User: The target is a cyclic nucleotide-binding domain-containing protein from Bacteroidota.

Target sequence: MHPLLTHITEQINITETEFAQSLEYFEQVHFKKKALVIRADELVDRQFFVLKGCLRSYLLDDQEREHTVQFAIENWWVSDFTAYFTGAKSILYVECLENCVLLSIHKSTLERLYKEVPTLEKFFRRKLENAFVSFQKRIISNLYKTAEERYQEFITNYPNIEQRVRNYQIASYLGITPESLSRIRKMSMNG

Starting nanobody, numbered sequentially: QVQLQESGGGLVQPGGSLRLSCAASGFTVEDYEMSWVRQAPGEGREWVSSIIGDSDRTYYADSVKGRFTIARDNVKNTLYLLMDSLKSDDTAVYYCAKLGSGIAGSAKLNYWGQGTQVTVSS

Expert: All structures and binding effects here are predictions, not measurements, and may be mistaken.

User: The first trial is Asp31Tyr/Gly102Leu. The binder's Asp31, in CDR1, rests against target Thr6, and Gly102, in CDR3, forms a backbone hydrogen bond with target Trp77. Would this be a gain or a loss for binding?

Expert: A large predicted loss. No reliable pose emerges, so the new contacts are unknown. Leucine may crowd the backbone pairing, though either mutation could be responsible.

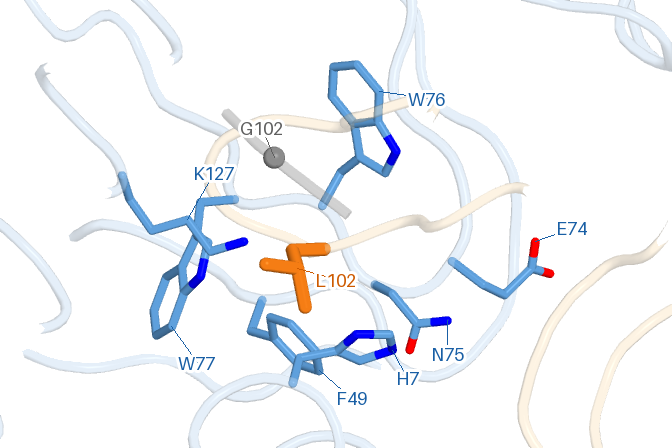
Gly102Leu is overlaid on the baseline pose, with the old residue gray, the new one orange, and target residues including Asn75, Trp76 and Trp77 blue. These views use one predicted model apiece and draw its polar contacts as dashes; the text goes by what most predictions agree on, which may be fewer bonds.

User: In CDR2, Asp54 has no steady contact, while CDR3's Ala104 touches target Gln70, Ala72 and Val78 and pairs with Trp77's backbone. How does Asp54Asn/Ala104Gly change binding?

Expert: It is predicted to erode binding, leaving the pose uncertain. Losing alanine's methyl group could reduce packing and loosen the loop.

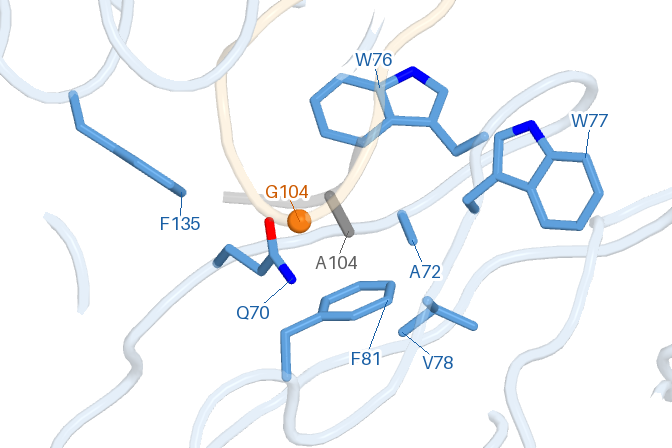
Ala104Gly is shown with target Gln70, Ala72, Trp77 and Val78.

User: Ile52, in CDR2, only grazes target Asn160 and Arg164. Is Ile52Leu enhancing, neutral or detrimental for affinity?

Expert: Neutral in the prediction, so the baseline stays. Leucine brushes target Glu74 and Asn160, and binder Ala104 loses contact with target Gln70. Exchanging similar hydrophobic residues at so light a contact probably matters little.

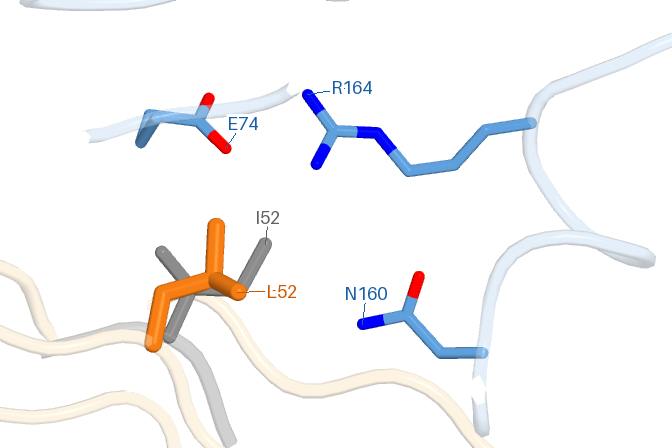
Ile52Leu appears beside target Glu74, Asn160 and Arg164.

User: In CDR3, Gly105's backbone hydrogen-bonds to target Gln70, and Asn110 to the backbone of target Thr156. Does Gly105Leu/Asn110Thr bind more tightly than the baseline?

Expert: No; predicted binding is weaker, with no dependable pose. Leucine may restrict a turn that suits glycine, or threonine may not reach asparagine's partner.

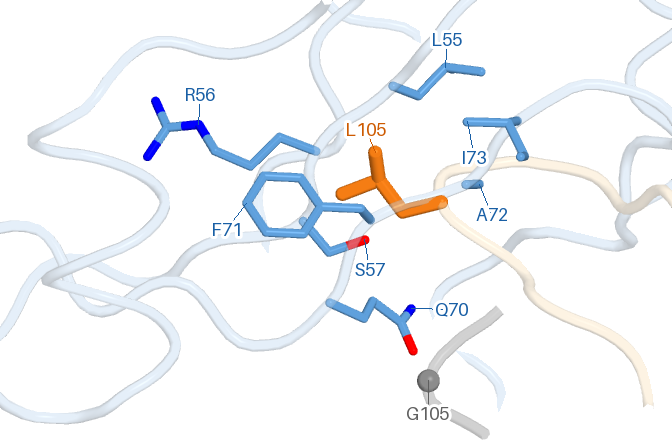
Gly105Leu is overlaid on the baseline pose near target Gln70, Phe71 and Ala72.

User: Ser50, in CDR2, sits against target Asn160. Is Ser50Thr harmful or helpful?

Expert: Very harmful, the prediction suggests. The variant cannot be placed with confidence, but such sensitivity to one added methyl group hints at a tight space.

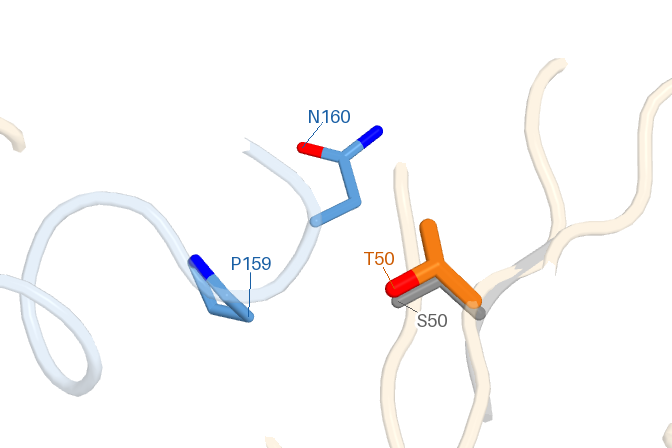
Ser50Thr is shown with target Pro159 and Asn160.

User: Ile52Asp/Gly102Pro alters the light touch on target Asn160 and Arg164 and the backbone link to target Trp77. Would it help or hurt?

Expert: It is predicted to hurt badly, and the pose is unresolved. Proline lacks a backbone amide hydrogen and could disrupt the pairing, though the new charge at 52 may also contribute.

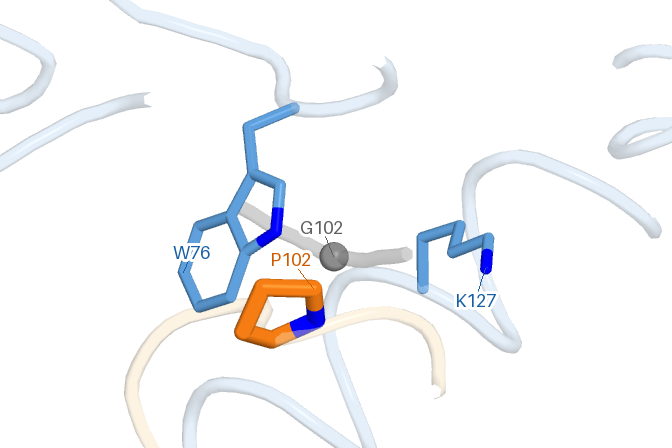
Gly102Pro is overlaid on the baseline pose beside target Trp76 and Lys127.

User: CDR1's Tyr32 touches target Thr6 and hydrogen-bonds to Glu10, while CDR3's Ile103 nestles among target Phe81, Lys127, Leu128 and Ala131. Would Tyr32Ser/Ile103Phe be a gain or a loss?

Expert: A predicted loss, without a trustworthy pose. Serine may be too short to reach target Glu10, or phenylalanine too bulky for the largely hydrophobic pocket.

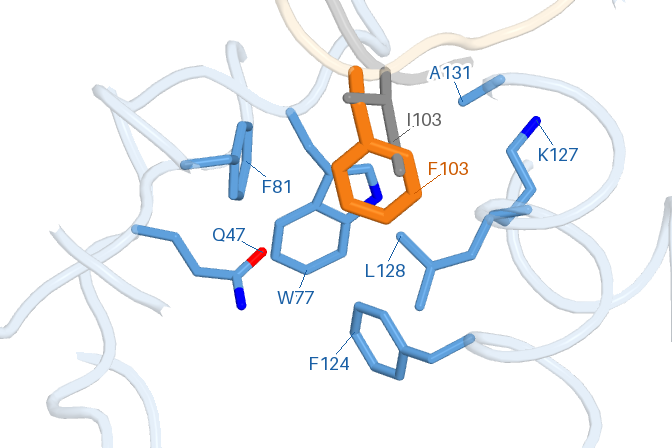
Ile103Phe appears among target Phe81, Lys127, Leu128 and Ala131.

User: Asp31Leu/Ile103Val changes the residues on target Thr6 and in that same pocket. What does it do to binding?

Expert: It leaves predicted binding about as is and is not kept. Leu31 touches target Met1 instead, and Val103 retains its pocket contacts except Leu128. Binder Glu33 gains a salt bridge to target Arg164, while binder Tyr32 loses its packing against target Glu10. These shifts may offset one another.

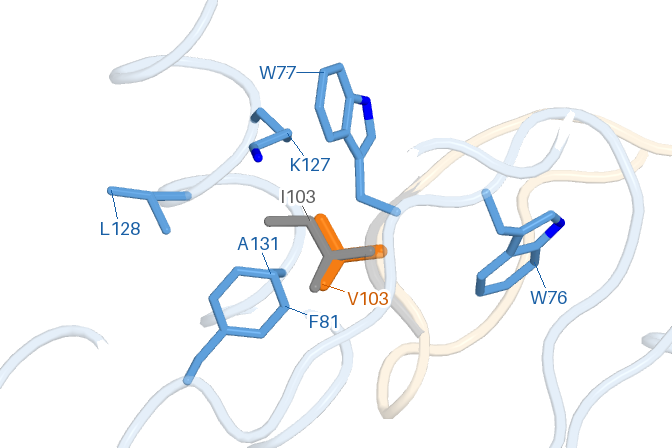
Ile103Val is shown with target Phe81, Lys127, Leu128 and Ala131.

User: CDR1's Glu33 hydrogen-bonds to target Asn160, near the like-charged Glu74. CDR3's Ser106 touches target Ala131, and its backbone bonds to target Tyr158. How would you classify Glu33Gln/Ser106Ile?

Expert: Detrimental to predicted affinity, with no settled pose. Glutamine should ease the repulsion, so isoleucine's bulk may be the problem, unless glutamate itself is important.

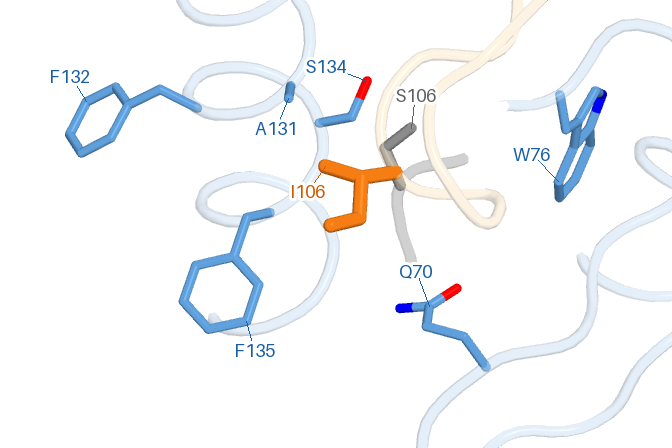
Ser106Ile appears near target Ala131, Ser134 and Phe135.

User: In CDR3, Lys98 forms a salt bridge with target Glu10, and Gly100 skims target Trp76. Does Lys98Ser/Gly100Arg bind more tightly than the baseline?

Expert: No; computed binding is far weaker, and the new contacts are unclear. Serine cannot keep the salt bridge, and arginine may not fit where glycine does.

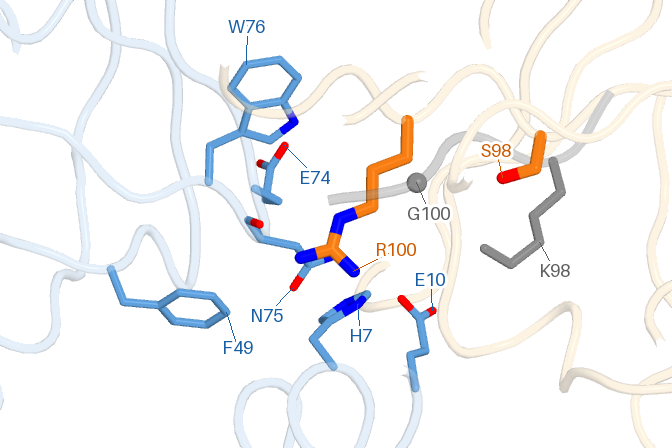
Lys98Ser/Gly100Arg is overlaid on the baseline pose near target His7, Glu10 and Trp76.

User: Glu33 bonds to target Asn160, and CDR2's Tyr59 lies against target Asn160 and Gln163. Is Glu33His/Tyr59Gln harmful or helpful?

Expert: Severely harmful, by prediction, with no credible pose. Both mutations alter partners of target Asn160, possibly costing a hydrogen bond and aromatic packing together.

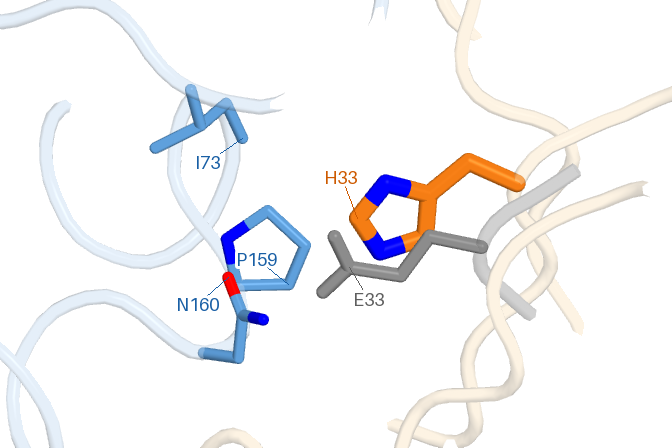
Glu33His is shown with target Ile73, Pro159 and Asn160.

User: Ser50Asp replaces the serine against target Asn160. Would it help or hurt?

Expert: It is expected to hurt greatly. The pose is uncertain, but aspartate, like threonine, is larger than serine, and burying its charge could add a further cost.

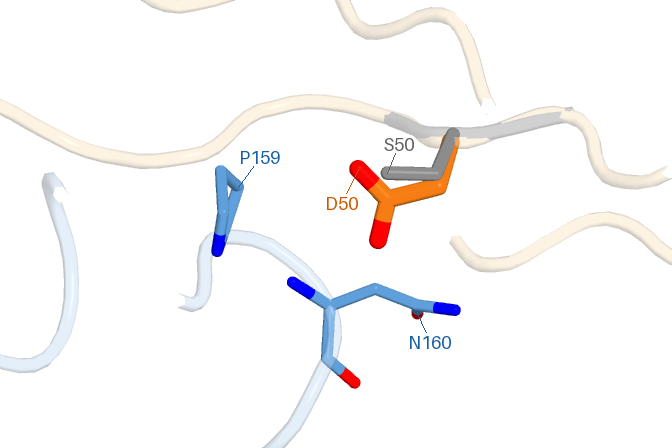
Ser50Asp is overlaid on the baseline pose beside target Pro159 and Asn160.

User: In CDR2, Ile52 grazes target Asn160 and Arg164, and Gly53 has no steady partner. Would Ile52Leu/Gly53Pro be a gain or a loss?

Expert: A predicted gain, and it becomes the baseline. Leu52 rests against target Arg164, Pro53 meets target Glu74, and binder Asp31's backbone bonds to target Asn75. Binder Ala104, Lys108 and Asn110 lose contacts with target Gln70, Ile73 and Thr156, respectively. Since Ile52Leu alone is neutral, proline probably matters, perhaps by stiffening the loop and positioning the leucine.

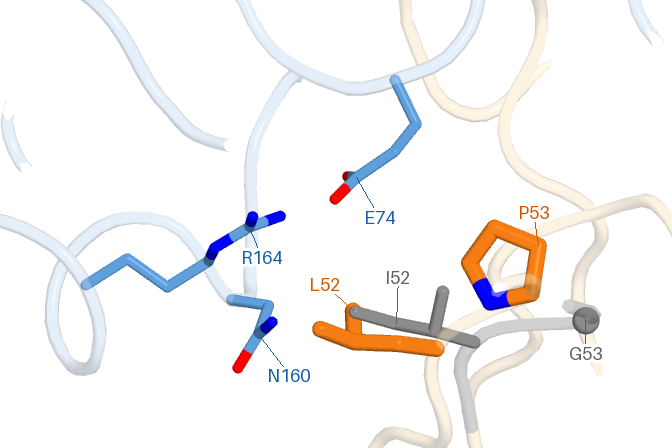
Ile52Leu/Gly53Pro appears with target Glu74, Asn160 and Arg164.

User: In this baseline, binder Asp54 touches target Lys52. How does Asp54Asn change binding?

Expert: It boosts predicted binding and is carried forward. Asn54 only brushes target Pro3, and binder Ala104 loses target Val78, so the contacts do not explain the gain. The result points to Ala104Gly as the liability in the second trial, although the baseline differs.

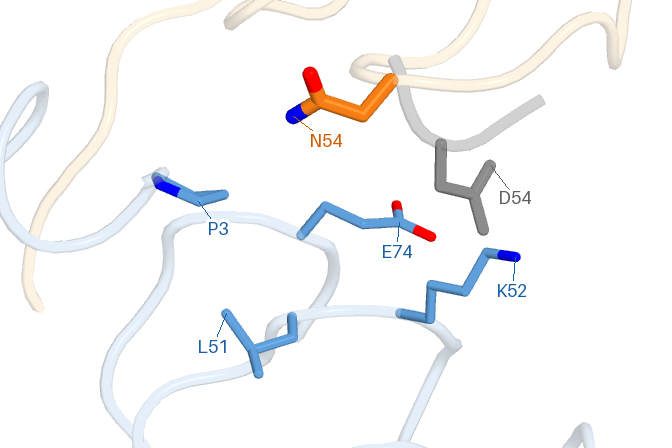
Asp54Asn is shown with target Pro3, Lys52 and Glu74.

User: Gly102 now pairs with the backbones of target Asn75 and Trp77, while Ala104 pairs with target Trp77 and touches Ala72. Is Gly102Ile/Ala104Asn enhancing, neutral or detrimental?

Expert: Strongly detrimental in the prediction, with no reliable pose. Larger side chains may push the paired backbones apart. Every variant replacing Gly102 fares far worse, though each carries a second mutation.

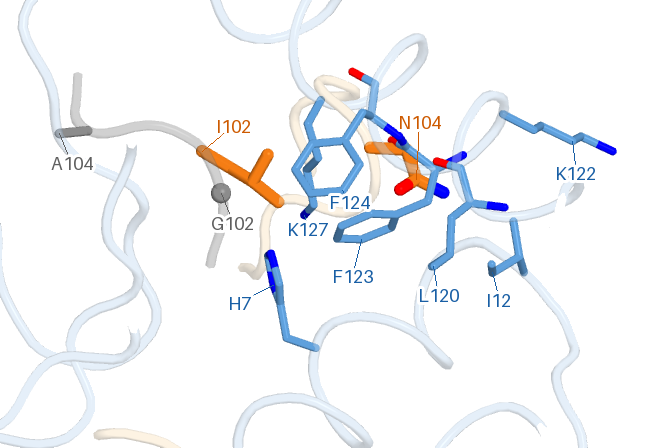
Gly102Ile/Ala104Asn is overlaid on the baseline pose near target His7, Phe123, Phe124 and Lys127.

User: Ser50 touches target Asn160. CDR3's Ser101 hydrogen-bonds to target His7 and Glu10, touches Asn75, and bonds through its backbone to Lys127. Does Ser50Ala/Ser101Arg bind more tightly than the baseline?

Expert: No; modelled binding is much weaker, and the pose is unresolved. Arginine may disrupt Ser101's compact hydrogen-bond network, and losing the hydroxyl at 50 could also matter.

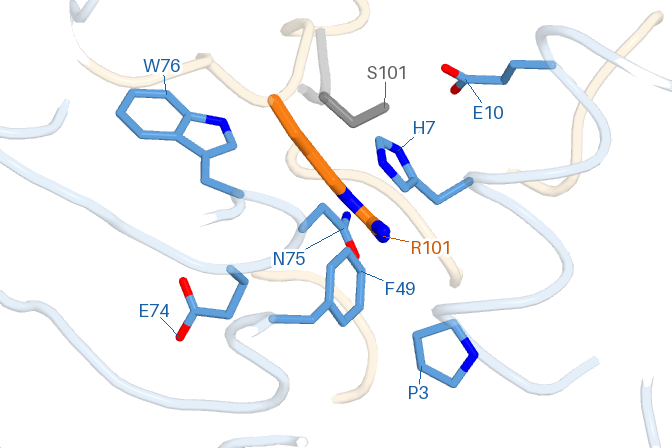
Ser101Arg is overlaid on the baseline pose near target His7, Glu10 and Asn75.

User: Asp31 touches and hydrogen-bonds to target Thr6, with its backbone bonded to target Asn75. CDR3's Leu99 just reaches target Ile73, Trp76 and Asn157. Is Asp31Ser/Leu99Met harmful or helpful?

Expert: Helpful, the prediction suggests, and both mutations are kept. Ser31 loses the hydrogen bond to target Thr6 but retains the other contacts. Met99 settles against target Ile73, Trp76 and Tyr158. Its longer, flexible chain may fill this hydrophobic patch better, though neither mutation is tested alone.

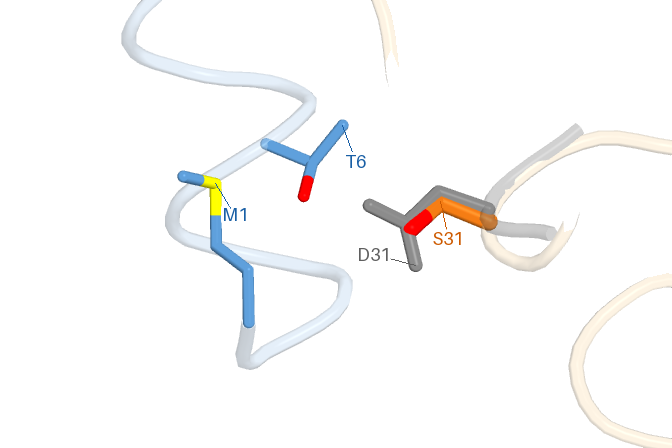
Asp31Ser appears beside target Met1 and Thr6.

User: Which design is best overall, and what does this target want from a binder?

Expert: The best carries Asp31Ser/Ile52Leu/Gly53Pro/Asp54Asn/Leu99Met. It ranks far above the start in predicted binding, with a confidently modelled interface.

Its sequence: QVQLQESGGGLVQPGGSLRLSCAASGFTVESYEMSWVRQAPGEGREWVSSILPNSDRTYYADSVKGRFTIARDNVKNTLYLLMDSLKSDDTAVYYCAKMGSGIAGSAKLNYWGQGTQVTVSS

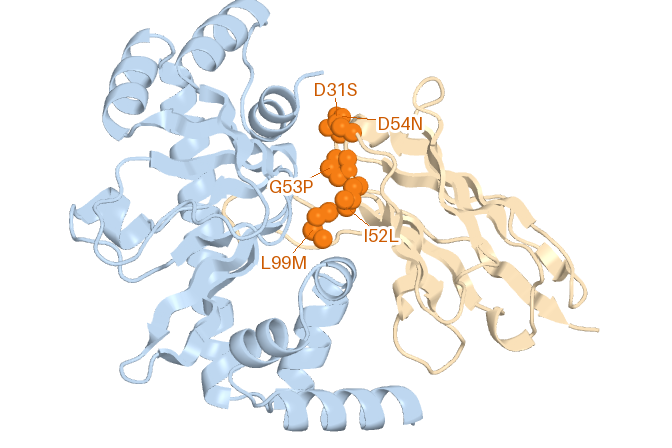
The whole complex shows the target in pale blue and the binder in pale orange, with side chains that differ from the start as orange spheres.

The predictions favor a CDR3 that pairs its backbone with target Asn75 and Trp77 through small residues, Gly102 and Ala104. Nearby, they favor hydrophobic side chains: methionine at 99 against target Ile73, Trp76 and Tyr158, and isoleucine, or perhaps valine, at 103 by target Phe81. Binder Tyr32, Lys98 and Ser101 supply hydrogen bonds and a positive charge for target Glu10.

Around target Asn160, the preferred binder residues are a small serine at 50, Glu33 and aromatic Tyr59. The rest of CDR2 does best with Leu52, Pro53 and a neutral Asn54.

The clearest things to avoid are threonine and aspartate at 50. Bulky replacements in CDR3's glycine- and serine-rich stretch, and proline at 102, also look unfavorable, though that evidence comes from paired mutations.